# Minibinder variants against a transmembrane protein from Pseudomonadota

Target, a transmembrane protein from Pseudomonadota: MTQPASIPSLKPTLPAETPAEVLDFWLGDGLALGWPTHNLNERWFLGGAALDQQIKARFGPSVELAVQGGLQDWEAPLHSRLALVILLDQFTRNVFRGSARAFDGDARAQQLVLRTLALQEDRQLPWVGRVFMYMPLMHAEDAALQETCVACFSRLVADAPDALKPKLQGNLDFARQHQDIIQRFGRFPYRNAALGRSDSPGEAEFLRSGPRFGQ

Starting minibinder: MSKINVKRLENHLNSILRKIKKEMGDHPELIRRFERLKRKMLRAARRSDYDGIREAYRQIAELFEEFKGSHGNFFDALDMKLKFFLKSIMDF

Modelled complex:
């Protein structure tokens, strides 16, 4: 019973974390069908500690590599680039909730989005893929990127099938809410505590009654 | 945990209920079940029970899916309004 030194590690074999696994987890059958057949809104927007722990356990190492500049081989193929954007923009907020590190992926995600737009490769993505490709722009503390974000979601609403327009209008309205905050303050006041930034008096007022978006 | 603004949530849920009554007024079972889920969500909100709010939302989404039929765009719009509202008022 006592052979601990000769027993191999009891840690599970590291799972292969592929772009396909990221996309399957986050988008379900939506990449194949254009929109997932199951309602994923709770996962996408309402989160919770259980989801955070699930993402951290499964994708935490990939998120760490991504924010440190790794996973360069995911950048060129369009679907793997989308998976990398999701790691940088979405999963960082689950893995690093409450920490400044939640925002460490934002600059890289935004640059990948801008490259995708410059090449018009977003048009090769299904509708749900475009939502998450554009999402990093909504998180930018930058007025020009916010304007680009609203333009992207406006075009998405205009181009999508009628059956999807109500869902995509919701995303556009959300983008406009973020743009309004950046137009007003130049930054997201609800990030101030995590980033060690002092509130202005106008931001302090906003924080008492305004939206926080899970931050 | 921050306290949830229960009055804002109640007003939002009542707005959704009014839209359901206008569009689906001949479906009393839908109206009764939504009213029950509204009360469930408000009870959870008064306790700052975020998991209870998520569960009530999940049940509302299932209710909307059950009655969607030819009213898919109507219920999709309500689902989006509710989830973005919840995201805007909740600390996760």
């Amino acid at each position: 019973m006592t052979q601990p030194a000769s027993i191999p590690s009891l840690k599970p074999t590291l799972p292969a974390e592929t772009p396909a696994e990221v996309l399957d987890f986050w988008l379900g059958d939506g990449l194949a069908l254009g929109w997932p057949t199951h309602n994923l809104n709770e996962r996408w927007f309402l989160g919770g500690a259980a989801l955070d722990q699930q993402i951290k356990a499964r994708f935490g190492p990939s998120v760490e590599l991504a924010v440190q500049g790794g996973l360069q081989d995911w950048e060129a193929p369009l679907h793997s680039r989308l998976a990398l954007v999701i790691l940088l923009d979405q999963f960082t907020r689950n893995v690093f909730r409450g920490s400044a590190r939640a925002f460490d992926g934002d600059a890289r995600a935004q640059q990948l989005v801008l490259r995708t737009l410059a090449l018009q490769e977003d048009r090769q993505l299904p509708w749900v893929g475009r939502v998450f490709m554009y999402m990093p722009l909504m998180h930018a503390e930058d007025a020009a990127l916010q304007e680009t974000c609203v333009a992207c979601f406006s075009r998405l609403v205009a181009d999508a099938p009628d059956a999807l327009k109500p869902k995509l209008q919701g995303n556009l309205d959300f983008a406009r809410q973020h743009q309004d905050i950046i137009q007003r303050f130049g930054r997201f006041p609800y990030r101030n505590a995590a980033l060690g930034r002092s509130d202005s008096p106008g931001e302090a007022e906003f924080l008492r009654s305004g939206p926080r978006f899970g931050q | 945990m921050s306290k949830i603004n229960v009055k804002r949530l109640e007003n939002h849920l009542n707005s959704i209920l009014r839209k359901i009554k206008k569009e689906m007024g001949d479906h009393p079972e839908l109206i009764r079940r939504f009213e029950r889920l509204k009360r469930k969500m408000l009870r959870a909100a008064r306790r700052s029970d975020y998991d209870g709010i998520r569960e009530a939302y999940r049940q509302i989404a299932e209710l909307f899916e059950e009655f969607k039929g030819s009213h898919g765009n109507f219920f999709d719009a309500l689902d989006m309004k509710l989830k973005f509202f919840l995201k805007s008022i909740m600390d996760f």

All structures and binding effects described here were computed, and none was measured.

## Polar contacts of helix 4 and the edge of helix 1

The first variant combined D79N and S88P in the binder's helix 4, and predicted affinity fell far below that of the starting design. D79 had hydrogen-bonded to target N39 and N41, and the backbone of S88 to that of target R212. The variant could not be docked reliably. Asparagine removes a negative charge, while proline lacks a backbone NH and can distort a helix, so either might have been responsible. Neither was kept.

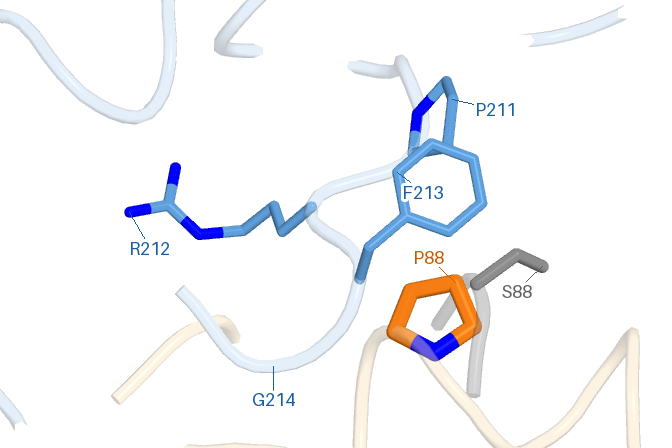
S88P near target P211, R212, F213 and G214, with the variant laid onto the earlier design's pose, the old side chain in gray, the new one in orange and target residues in blue. Dashes in these pictures mark polar contacts in a single prediction; the text counts only contacts that most of the models share.

With E23K and D79E, predicted binding was improved, and this became the best design so far. Position 23 in helix 1 had no lasting target contact with either residue. E79 kept the hydrogen bonds to target N39 and N41 from a longer acidic side chain, and binder K83 gained packing against target L46. The extra reach may have helped, but the two mutations were not separated.

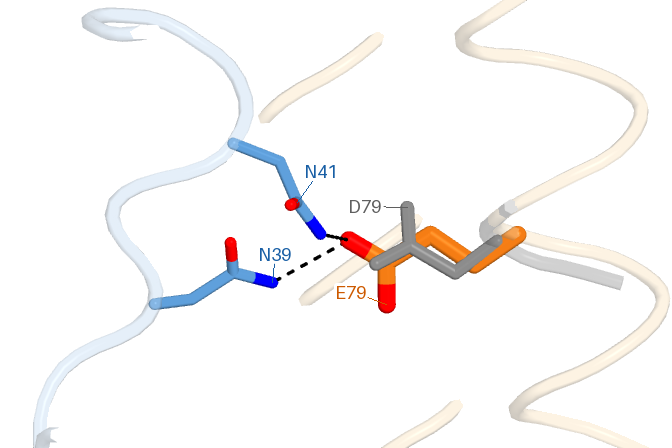
D79E beside target N39 and N41.

Predicted affinity rose when I4E and R8Q were added in helix 1, and both were carried forward. I4 had made no persistent contact, whereas E4 grazed target R208 and S209. Q8 brushed target S209, as R8 had. A more negative surface might suit the nearby arginine, but such faint contacts explain little.

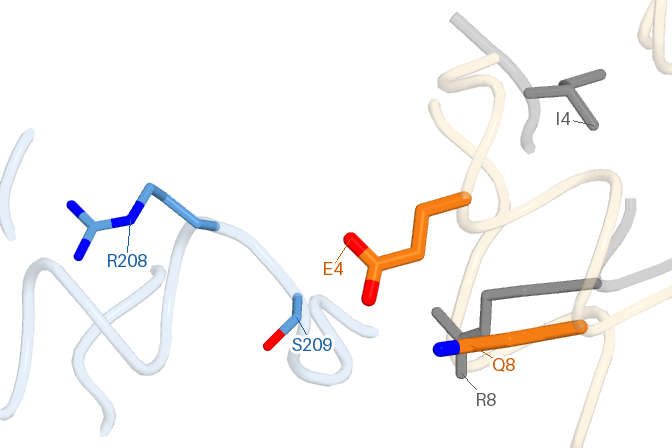
R8Q and I4E near target R208 and S209.

## The face of helix 4 around target F45

M80F sharply reduced predicted binding and was dropped. Binder M80 had lain against target K167 and G170, and with phenylalanine no dependable binding pose emerged. Glycine lets a neighbor approach the target's helix closely. A flexible methionine can adapt to such a surface, where a rigid ring probably could not fit.

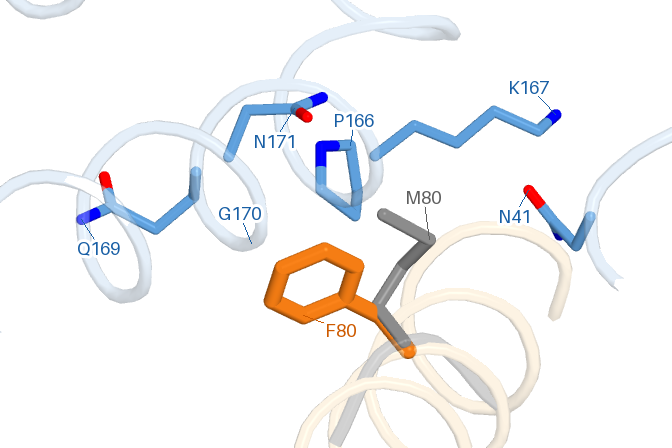
M80F, laid onto the earlier design's pose, among target N41, P166, K167, Q169, G170 and N171.

The variant with E79R and L86I was far inferior by the score to the best design so far, which stayed in place. Binder E79 had hydrogen-bonded to target N39 and N41, and L86 had rested on target L46; the variant's placement was too uncertain to assign new contacts. Arginine reverses the charge and cannot accept hydrogen bonds as a carboxylate does. Isoleucine branches nearer the backbone than leucine and may have packed differently. Either could account for the loss.

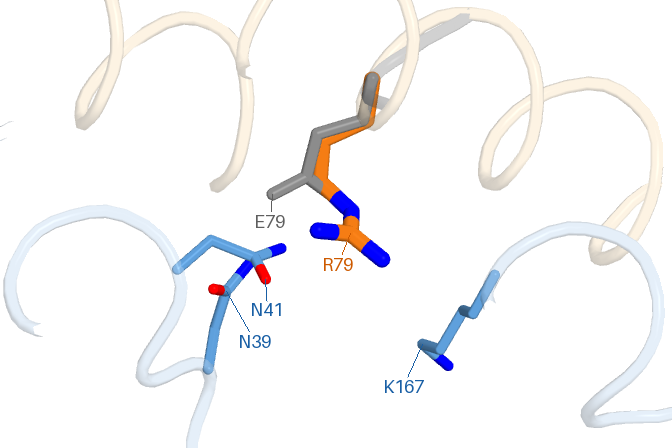
E79R near target N39, N41 and K167, with the variant laid onto the earlier design's pose.

K83V gave a much higher predicted affinity and became part of the best design so far. K83 had hydrogen-bonded to target N41 while packing against N41, F45 and L46. Valine gave up the hydrogen bond but kept the packing, and binder N73 gained a hydrogen bond to the backbone of target D162. Burying a lysine charge beside phenylalanine and leucine is costly, so a compact nonpolar side chain probably suited this patch better.

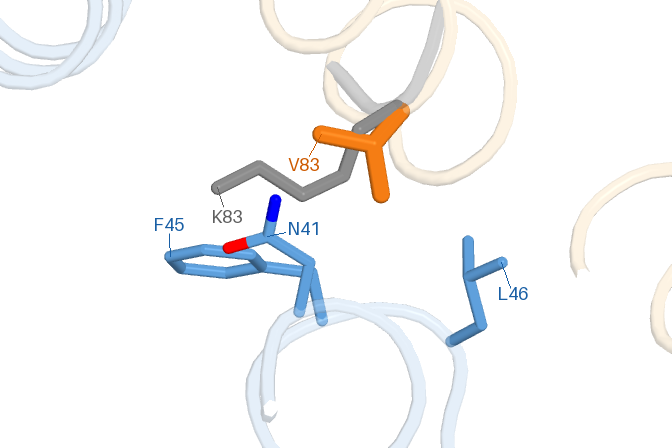
K83V against target N41, F45 and L46.

Predicted affinity was lower with E79L and K87Y, and the pair was discarded. Leucine lost the glutamate's hydrogen bonds to target N39 and N41 and only brushed N39. Y87, like K87, lay against target F45, F174 and F213 and shared a backbone hydrogen bond with F213. The missing polar contacts were the visible cost, though the tyrosine may also have contributed.

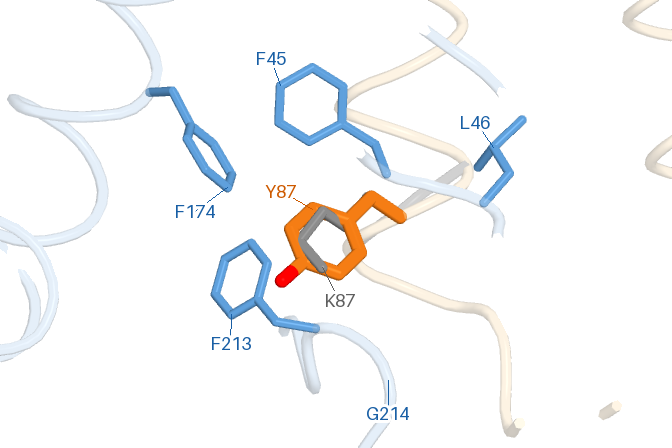
K87Y among target F45, L46, F174, F213 and G214.

K87W on its own also reduced predicted binding, so the lysine stayed. Tryptophan preserved the packing on target F45, F174 and F213 and the backbone bond with F213, and it added a hydrogen bond to the backbone of F45. The contacts therefore did not explain the drop. Possibly the slender lysine fitted between the target's rings more easily, with its positive charge favorably placed near their faces.

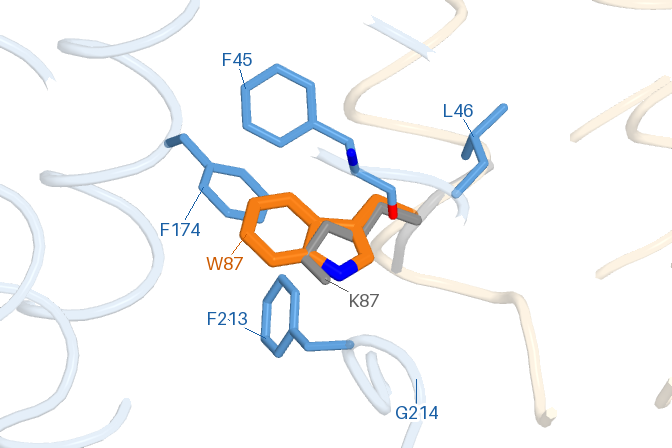
K87W among target F45, L46, F174, F213 and G214.

## Positions on helices 1, 3 and 4

Q8N left predicted binding essentially unchanged and was not adopted. Binder Q8 had only skimmed target S209, and the shorter asparagine made no consistent contact. That touch at the edge of helix 1 apparently mattered little.

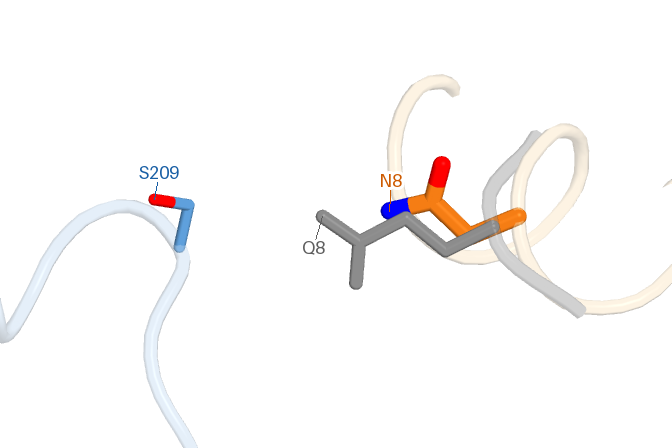
Q8N near target S209.

When A77S and V83F were made together in helix 4, predicted affinity fell steeply, and both were rejected. S77 grazed target P166, as alanine had, and F83 met the same target residues as valine: N41, F45 and L46. Elsewhere, binder N73 lost its hydrogen bond to target D162, F84 its packing on target F45, and S88 its packing on target P211. These scattered losses suggested that the larger ring had shifted the helix, although serine, which favors helices less than alanine, could not be ruled out.

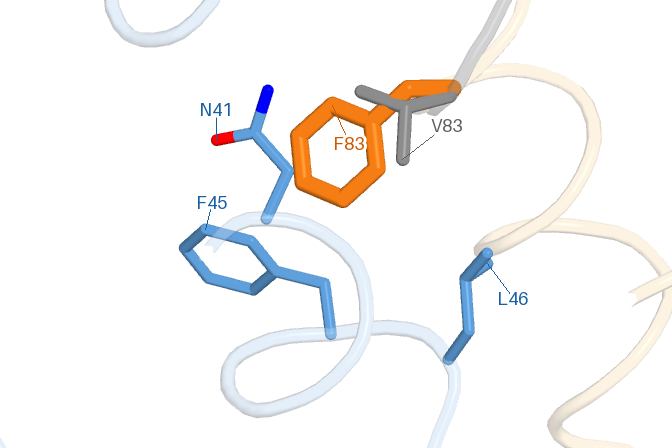
V83F against target N41, F45 and L46.

A61P in helix 3 made no appreciable difference to predicted affinity, and alanine was retained. Both residues made only a glancing contact with target N39. Proline can disrupt a helix, but any such effect here did not show in the modelled binding.

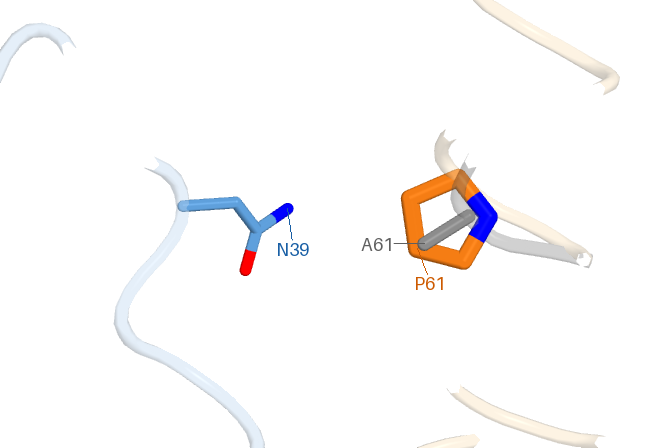
A61P near target N39.

## The C-terminal loop and the neighboring helices

With E79D and F92M, predicted binding was about level with the best design so far, and neither was carried forward. D79 hydrogen-bonded to target N39 and N41 just as E79 had, suggesting that either acid could serve. F92, at the binder's C-terminus, had packed against target L46, G47, R97 and G214, whereas methionine found no stable contact. Binder S88 also lost its packing on target P211. Unless the mutations offset each other, these lost contacts contributed little.

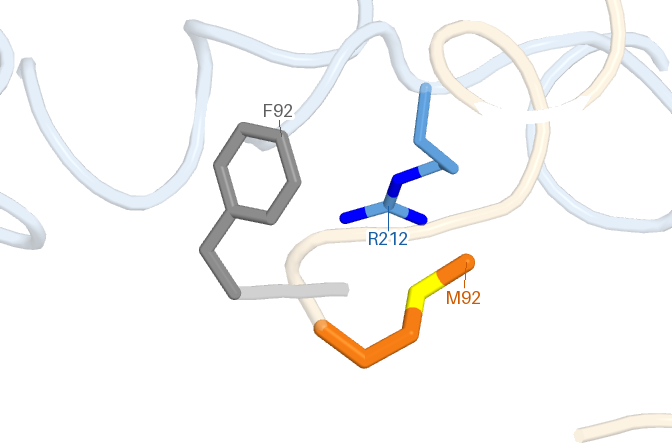
F92M near target R212, with the old binder laid onto the new pose.

Predicted affinity held steady with A61L, which was set aside. Like alanine, leucine only brushed target N39, while binder R58 gained packing against target E42. The larger side chain seemed to find no nonpolar pocket to fill.

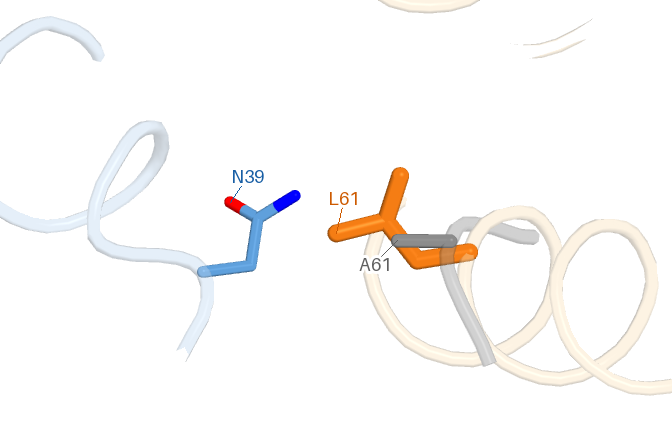
A61L near target N39.

F92Y was neither superior nor inferior by the score, so phenylalanine remained. Tyrosine kept the contacts with target G47 and R97, exchanging those with L46 and G214 for one with G48. A residue at the end of a chain has room to move, which may be how the added hydroxyl was accommodated.

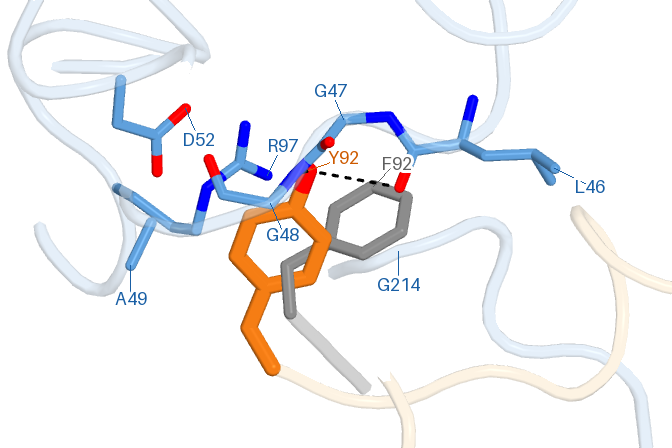
F92Y among target L46, G47, G48, A49, D52, R97 and G214.

The pair E4L and S88W left predicted affinity about where it was and was not kept. Binder L4 packed against target S209, which glutamate had only grazed. W88 retained serine's packing on target P211 and F213, extended to F174, Q177, H178, I181 and Y190, and hydrogen-bonded to Q177. However, the backbone bond with target R212 disappeared, as did the bond from binder N73 to target D162. Gains and losses may have cancelled; the broader contact surface brought no net benefit.

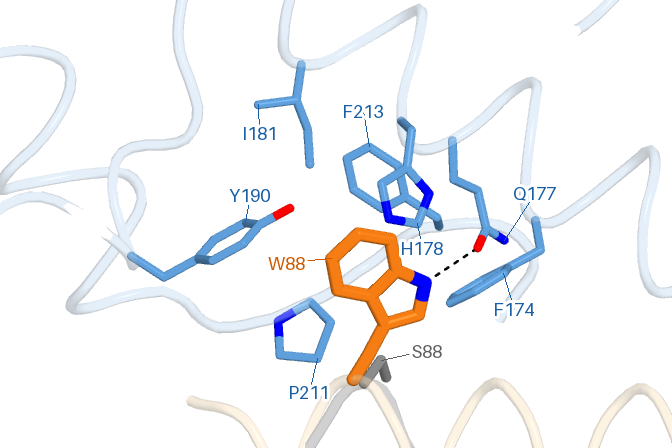
S88W among target F174, Q177, H178, I181, Y190, P211 and F213.

For F84I, predicted binding was effectively unchanged, and the best design so far stood. Binder F84 had covered target F45, G170, N171 and F174, while isoleucine reached only G170 and F174. Binder M80 gained packing against F45, which may have compensated for the smaller side chain.

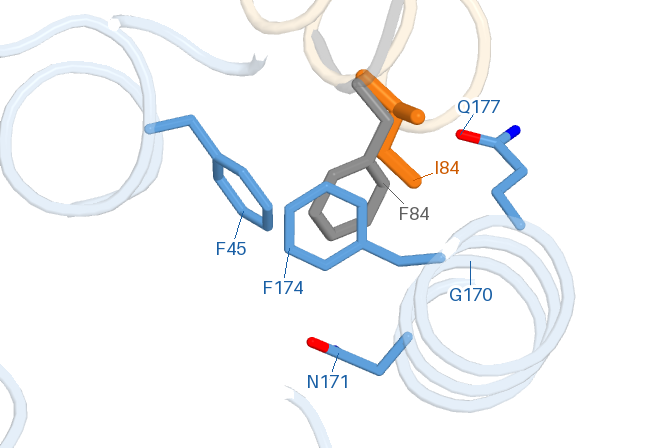
F84I among target F45, G170, N171, F174 and Q177.

F92L produced no clear change in predicted affinity and was not taken up. Leucine kept the contact with target L46 and hydrogen-bonded to R97 through its backbone, but lost the ring's packing on G47, R97 and G214. Binder S88 no longer packed against target P211. As with methionine and tyrosine, the terminal contacts rearranged with little consequence.

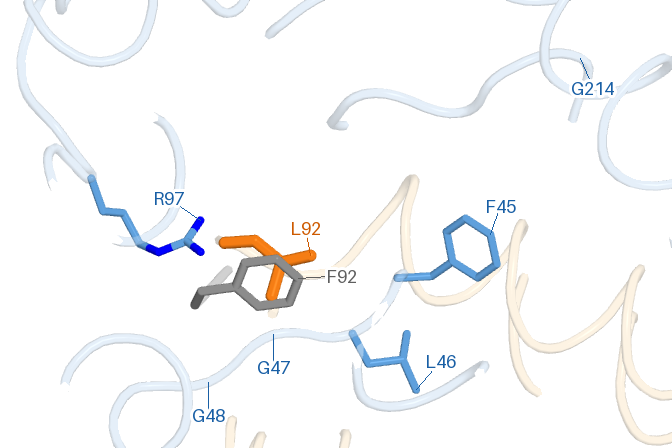
F92L among target F45, L46, G47, G48, R97 and G214.

## What the target wants from a binder

The best design overall carried I4E, R8Q, E23K, D79E and K83V. Its predicted affinity was far higher than that of the starting design, and its interface was modelled with confidence.

Final sequence: MSKENVKQLENHLNSILRKIKKKMGDHPELIRRFERLKRKMLRAARRSDYDGIREAYRQIAELFEEFKGSHGNFFDALEMKLVFFLKSIMDF

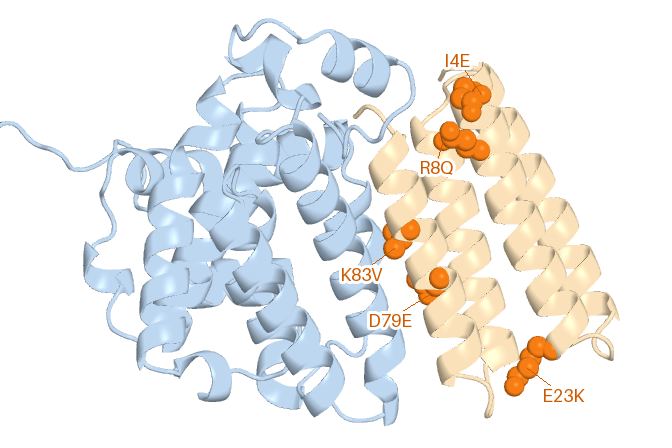
The whole final complex, with the target in pale blue, the binder in pale orange and side chains that differ from the start as orange spheres.

The predictions favored a closely fitted helix 4 over the target's nonpolar patch of F45, L46, F174 and F213. The clearest gain came from a small hydrophobic residue, valine, at binder position 83. Around it, they favored flexible methionine at 80 and lysine at 87, with either phenylalanine or isoleucine at 84. Binder L86 covered target L46, though it was never changed alone.

Polar contacts framed this patch. An acid at binder position 79 bonded to target N39 and N41, and every variant without one fared worse, although each also carried a second mutation. Binder N73 and S88 bonded to the backbones of target D162 and R212. On helix 3, R54 bonded to the backbone of target L46 and G47, Y57 packed against E42 and L46, and R58 formed a salt bridge with E42; these three binder positions were never varied.

The predictions disfavored phenylalanine at 80 and tryptophan at 87 and, on the weaker evidence of paired mutations, phenylalanine at 83, tyrosine at 87 and proline at 88. Binder positions 8, 61 and 92 tolerated change, but no single mutation there helped. In the center of this interface, the modelled binding appeared to depend more on a good fit than on larger side chains or additional contacts.